User: What surface does this minibinder cover on its target, an HTH hxlR-type domain-containing protein?

Target: MSEALKVSETVDNFSLCPKFSRTFSVLGQKWNGLIIEVLLNEGSQRFKDLAHNVPKCSDRVLVERLKNLEAEGIVNRLTHPNSSLIEYQLTQKGEALRPVMDAVHEFADCWYTAEK

Starting binder: SELTDAELAAIIGMVLLEALYRDGGASLEEVEPLFKEVEREFEKNFGDTDEDRSALRALREAFAEFKERARRS

Backbone model:
Amino acid sequence: MSEALKVSETVDNFSLCPKFSRTFSVLGQKWNGLIIEVLLNEGSQRFKDLAHNVPKCSDRVLVERLKNLEAEGIVNRLTHPNSSLIEYQLTQKGEALRPVMDAVHEFADCWYTAEK
Amino acid sequence: SELTDAELAAIIGMVLLEALYRDGGASLEEVEPLFKEVEREFEKNFGDTDEDRSALRALREAFAEFKERARRS
Repeated sequence: MSEALKVSETVDNFSLCPKFSRTFSVLGQKWNGLIIEVLLNEGSQRFKDLAHNVPKCSDRVLVERLKNLEAEGIVNRLTHPNSSLIEYQLTQKGEALRPVMDAVHEFADCWYTAEK
Repeated sequence: SELTDAELAAIIGMVLLEALYRDGGASLEEVEPLFKEVEREFEKNFGDTDEDRSALRALREAFAEFKERARRS
């Protein structure tokens, strides 16, 4: 059994995110998973489009979540010269969560099959 | 599938824990305290509704099942 395999596990986490605890402190906050899912599936969104897709989240809370996701480097807030258009999109770091969200949906199929 | 935000958070927690174990090389001894952190964060963010409490129970059950599977392998 090679010690090189154990060392490589820290390298294997390189593309996914920071340490587990920090990752869950972000993804486990109310609404953040849904926001990321919408942006993965729909691409860039205006604030109103996001609010429509996460209707239970109040506008005030949605603003706070987007600010936090931006501070974490997961979401970009895009402005345009000579326009009032503001859009939100995933960064490269945010797009790297796609395999995690895919696994979430596979897990959810087992979580709520038939008997639920 | 129509997941509530609490169910989504719980499932994200399990997916990350299982990935750390399966792909990241963490032992069960290393995963267990991380599950306690998942529970703490979940309770911090949820807990006021029957749906939240149900998702927390499901989270605990999912982790127990995960540990059982891991010990058999």

Expert: It covers a mostly helical, hydrophobic surface running from target F20 and F24 to F107 and W111, plus the loop around target K30. All structures and outcomes here are computed, with no binder made or measured.

User: The first trial changes binder D to F at position 5, M to Y at 14 and V to I at 15. D5 touches target K30 and W31, M14 target F107, and V15 target A103, V104 and F107. What happens?

Expert: Predicted binding is much weaker, with no reliable pose to explain why. The starting design stays.

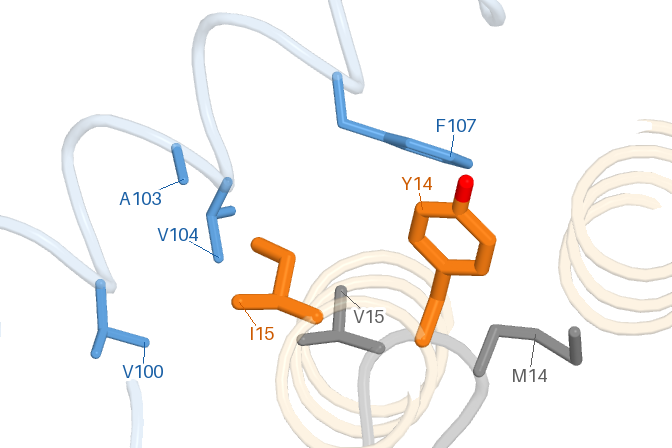
Substitutions at 14 and 15 (old side chains gray, new orange) near target A103, V104 and F107 (blue). Throughout, dashed lines are the polar contacts of just the one model drawn; the text goes by what most predictions agree on, which may be fewer bonds.

User: What about V to M at position 15, E to R at 18 and L to G at 20? V15 lies against target V104, E18 grazes target F107, and L20 meets target F20.

Expert: The modelled interface deteriorates sharply. M15 keeps the same partners, but G20 loses contact and the binder shifts. Glycine may loosen the helix, or methionine may need more room.

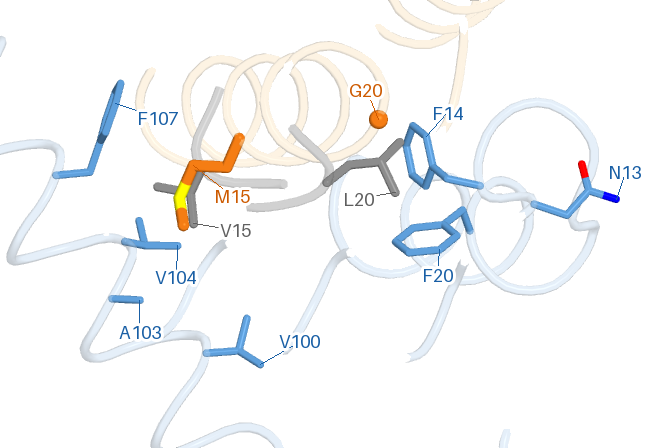
Substitutions at 15 and 20 near target F20, V104 and F107.

User: And E to G at position 18, D to R at 23 and F to E at 46? E18 grazes target F107, D23 has no lasting contact, and F46 rests on target K30.

Expert: This is expected to hurt badly. No dependable pose emerges, leaving the cause open.

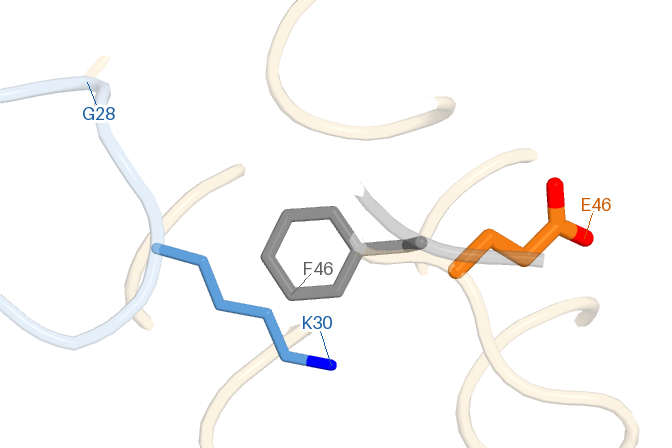
F to E at position 46 near target G28 and K30.

User: Consider I to M at position 11, L to A at 20 and G to N at 24. I11 touches target V104, F107, A108 and W111, L20 target F20, and G24 nothing consistently.

Expert: Predicted affinity is much higher, making this the running best. M11 rests on target F107, A20 loses contact, and N24 reaches target L16. Binder L3 and I12 gain target H105 and M101, respectively. Flexible methionine may let the helix settle, though no substitution is isolated.

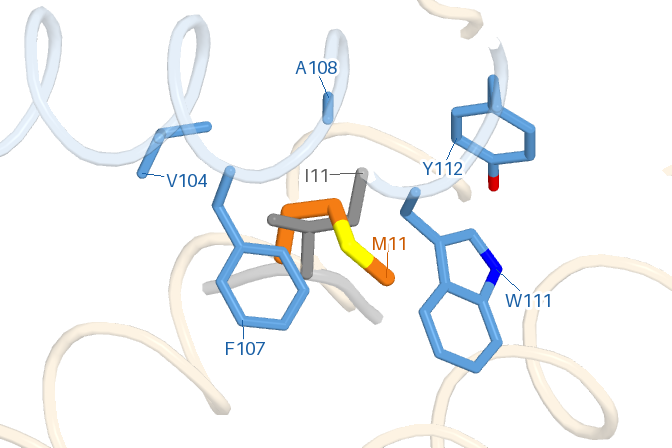
I to M at position 11 near target V104, F107 and W111.

User: How about E to K at position 18 and P to V at 33? E18 now lies against target F107, while P33 has no steady partner.

Expert: The modelled interface improves, and both carry forward. K18 only brushes target F107, V33 meets target F14, and binder M11 adds target A108. Replacing proline may also steady the second helix.

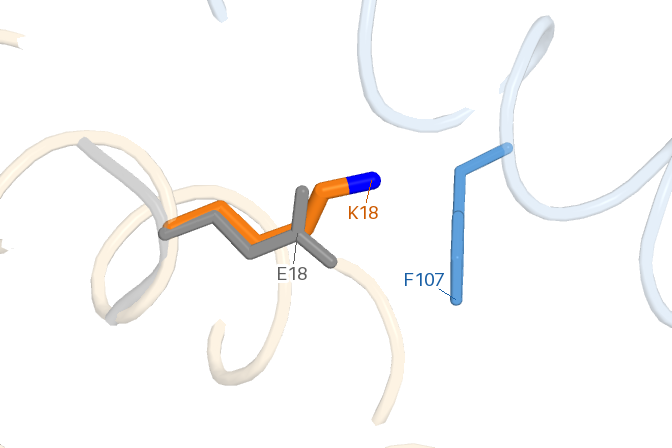
E to K at position 18 beside target F107.

User: And E to Q at position 30 with A to E at 58? E30 touches target L16, and A58 skims target W111 and Y112.

Expert: Predicted affinity is about unchanged, so neither is kept. E58 hydrogen-bonds to target W111, while Q30 leaves target L16 and grazes target T10. Gain and loss may cancel.

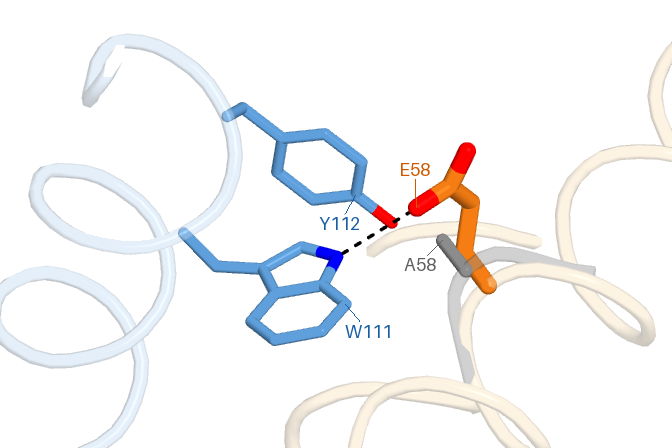
A to E at position 58 near target W111 and Y112.

User: What of M to A at position 11, K to E at 18 and K to E at 44? M11 touches target F107 and A108, K18 brushes target F107, and K44 has no regular contact.

Expert: The result is far inferior by the score. A11 touches target V104 and F107, but the binder loses its L3 contact with target H105 and its I12 contact with target M101. Alanine may be too small, and the added negative charge could contribute.

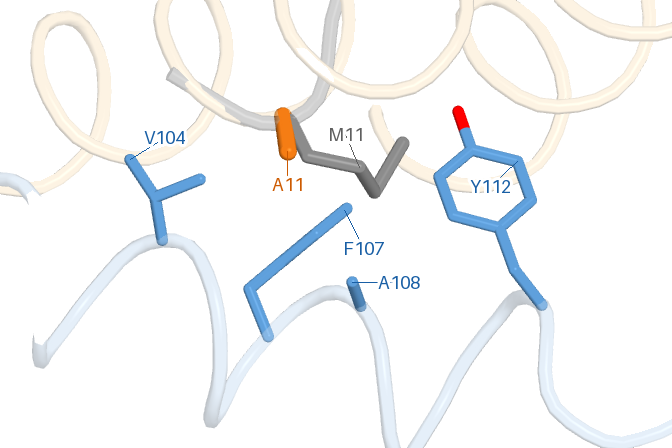
M to A at position 11 near target V104, F107 and A108.

User: Take L to I at position 34, E to R at 41 and F to I at 46. Binder L34 touches target C17 and F20, E41 target F24 and S25, and F46 target K30.

Expert: Predicted binding is far weaker, and the binder cannot be placed reliably. Any of these interface changes could be responsible.

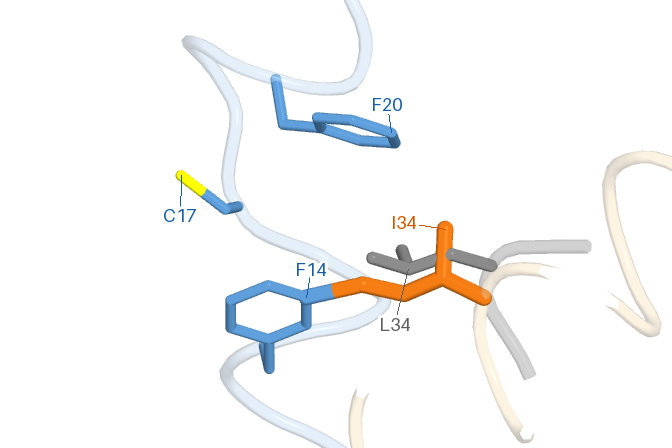
L to I at position 34 near target C17 and F20.

User: And G to S at position 13 with E to H at 30? G13 grazes target F24, and E30 touches target L16.

Expert: These are expected to hurt greatly. Without a trustworthy pose, crowding of target F24 by serine is only a guess.

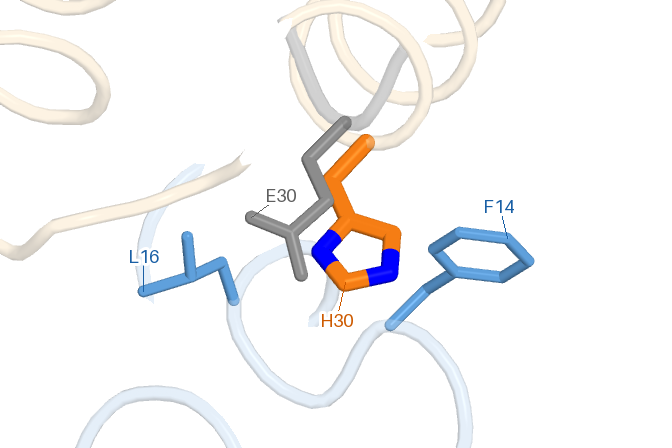
E to H at position 30 near target F14 and L16.

User: What about D to M at position 5, A to L at 62 and E to Y at 65? D5 hydrogen-bonds to the backbone of target W31, A62 touches target F107 and W111, and E65 target W111.

Expert: Predicted affinity is much lower, and the pose is uncertain. Methionine cannot reproduce aspartate's hydrogen bonding, which may matter.

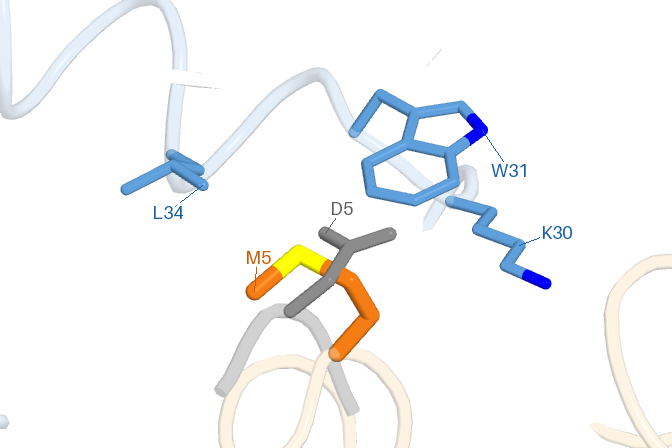
D to M at position 5 near target K30, W31 and L34.

User: Consider A to S at position 9, K to M at 18 and E to Q at 41. A9 skims target F24 and G28, K18 brushes target F107, and E41 touches target F24 and S25.

Expert: Predicted binding is stronger, and this becomes the running best. S9 hydrogen-bonds to the backbone of target G28, and M18 rests on target F107. Q41 hydrogen-bonds to target S21 and the backbone of target S21 and S25. Serine and glutamine can donate hydrogen bonds, while methionine suits an aromatic ring, so each may contribute.

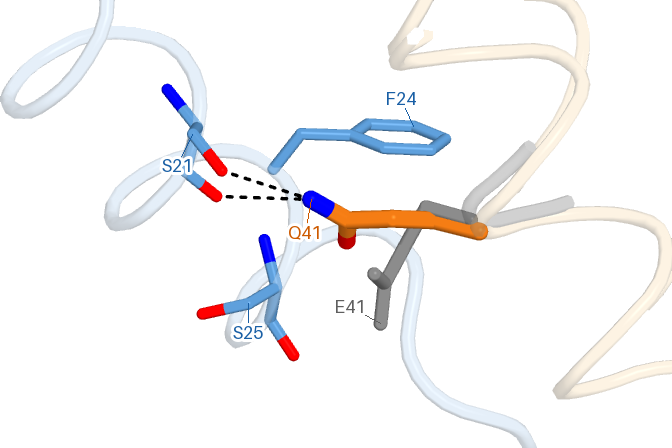
E to Q at position 41 near target S21, F24 and S25.

User: And E to R at position 7 with F to Y at 46? E7 touches target Y112, and F46 target K30.

Expert: This is inferior by the score. R7 forms a salt bridge with target E115, and Y46 retains target K30. The charge pair may not repay the lost contact with target Y112.

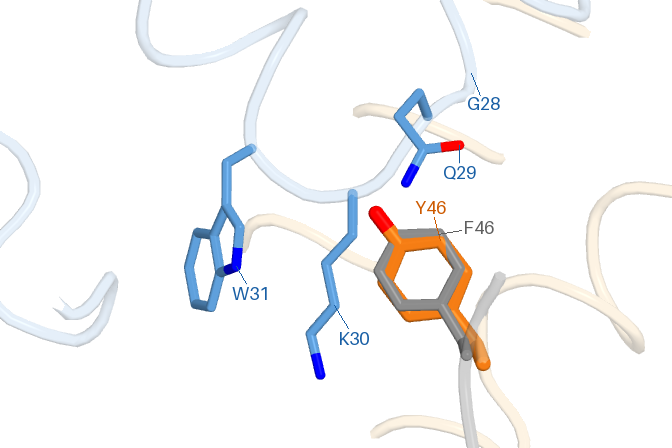
F to Y at position 46 near target K30 and W31.

User: How about E to D at position 30, N to D at 45 and A to L at 62? E30 now lacks a steady partner, N45 hydrogen-bonds to the backbone of target G28, and A62 touches target F107 and W111.

Expert: The modelled interface deteriorates greatly. D30 meets target N13 and L62 keeps its partners, but D45 loses the backbone bond, plausibly because aspartate's side chain cannot donate one. Binder E37 also leaves target S21.

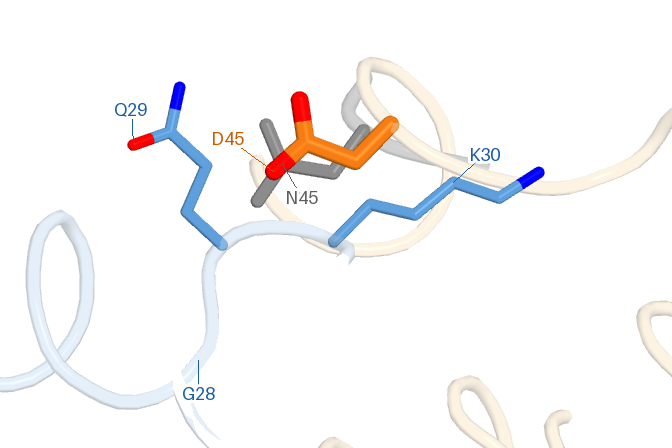
N to D at position 45 near target G28 and Q29.

User: Take L to Y at position 17, E to Q at 51 and A to H at 58. L17 touches target F20, E51 forms a salt bridge with target K56, and A58 skims target W111 and Y112.

Expert: Predicted binding is much weaker. H58 rests on target W111, but Y17 and Q51 lose their contacts, which probably outweighs that gain.

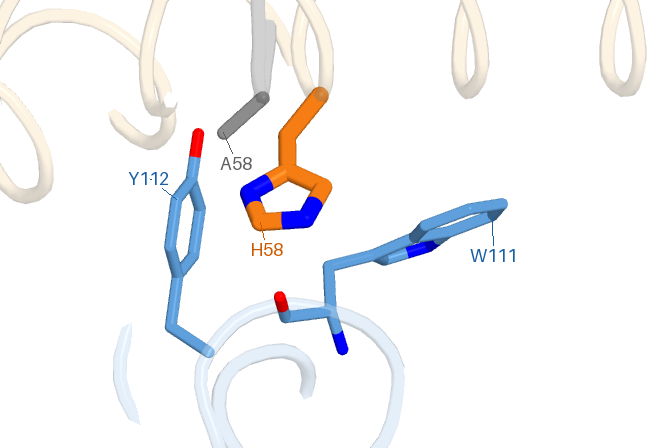
A to H at position 58 near target W111 and Y112.

User: And F to I at position 42 with A to M at 62? F42 grazes target F24, and A62 touches target F107 and W111.

Expert: Predicted affinity is lower. Both keep their partners and binder M11 gains contacts, but binder Q41 loses its hydrogen bonds to target S21. Extra packing may not replace them.

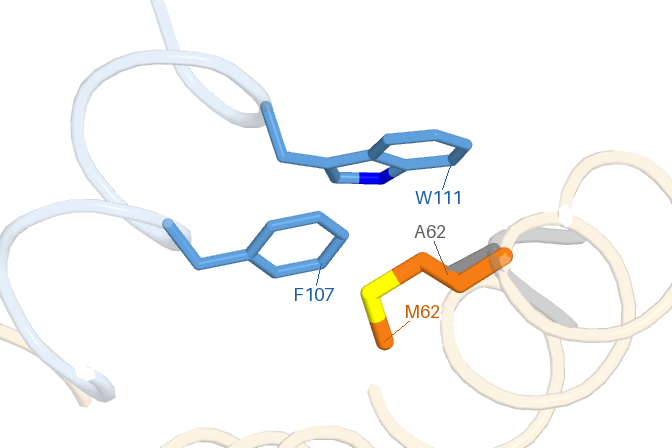
A to M at position 62 near target F107 and W111.

User: What of S to H at position 9 and E to H at 61? S9 hydrogen-bonds to the backbone of target G28, while E61 touches target W111 near the like-charged target E115.

Expert: This is expected to hurt severely, and no credible pose results. Histidine may be too bulky beside target G28.

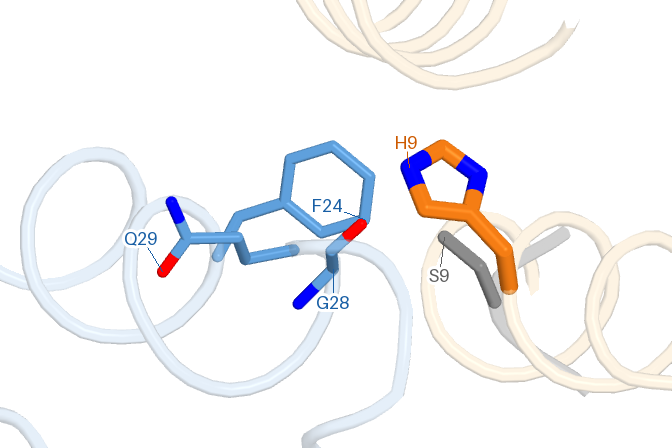
S to H at position 9 near target F24, G28 and Q29.

User: Which design is best overall?

Expert: The running best, far superior to the start by the score, carries S9, M11, M18, A20, N24, V33 and Q41: SELTDAELSAMIGMVLLMAAYRDNGASLEEVEVLFKEVERQFEKNFGDTDEDRSALRALREAFAEFKERARRS

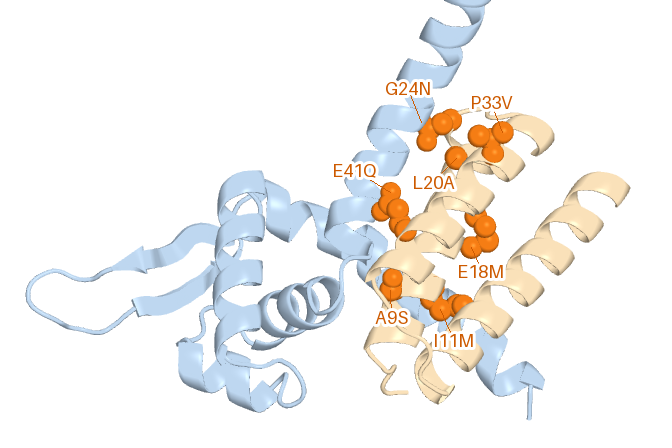
The final complex, with target pale blue, binder pale orange and substituted side chains as orange spheres.

User: What does this target want from a binder?

Expert: The predictions favor a hydrophobic center: binder M11, M14 and M18 against target F107, binder I12 and V15 against target V104, and binder L16, L17, L34 and V38 against target F20. Around it, they favor hydrogen bonds from binder S9 and N45 to target G28, binder D5 to target W31, and binder E37 and Q41 to target S21, plus an acidic binder residue 51 facing target K56.

Because substitutions come in groups, the cautions are tentative. The predictions disfavor bulk at binder positions 9 and 62, alanine at 11, hydrophobic replacements at 5, and trading those hydrogen bonds for more packing.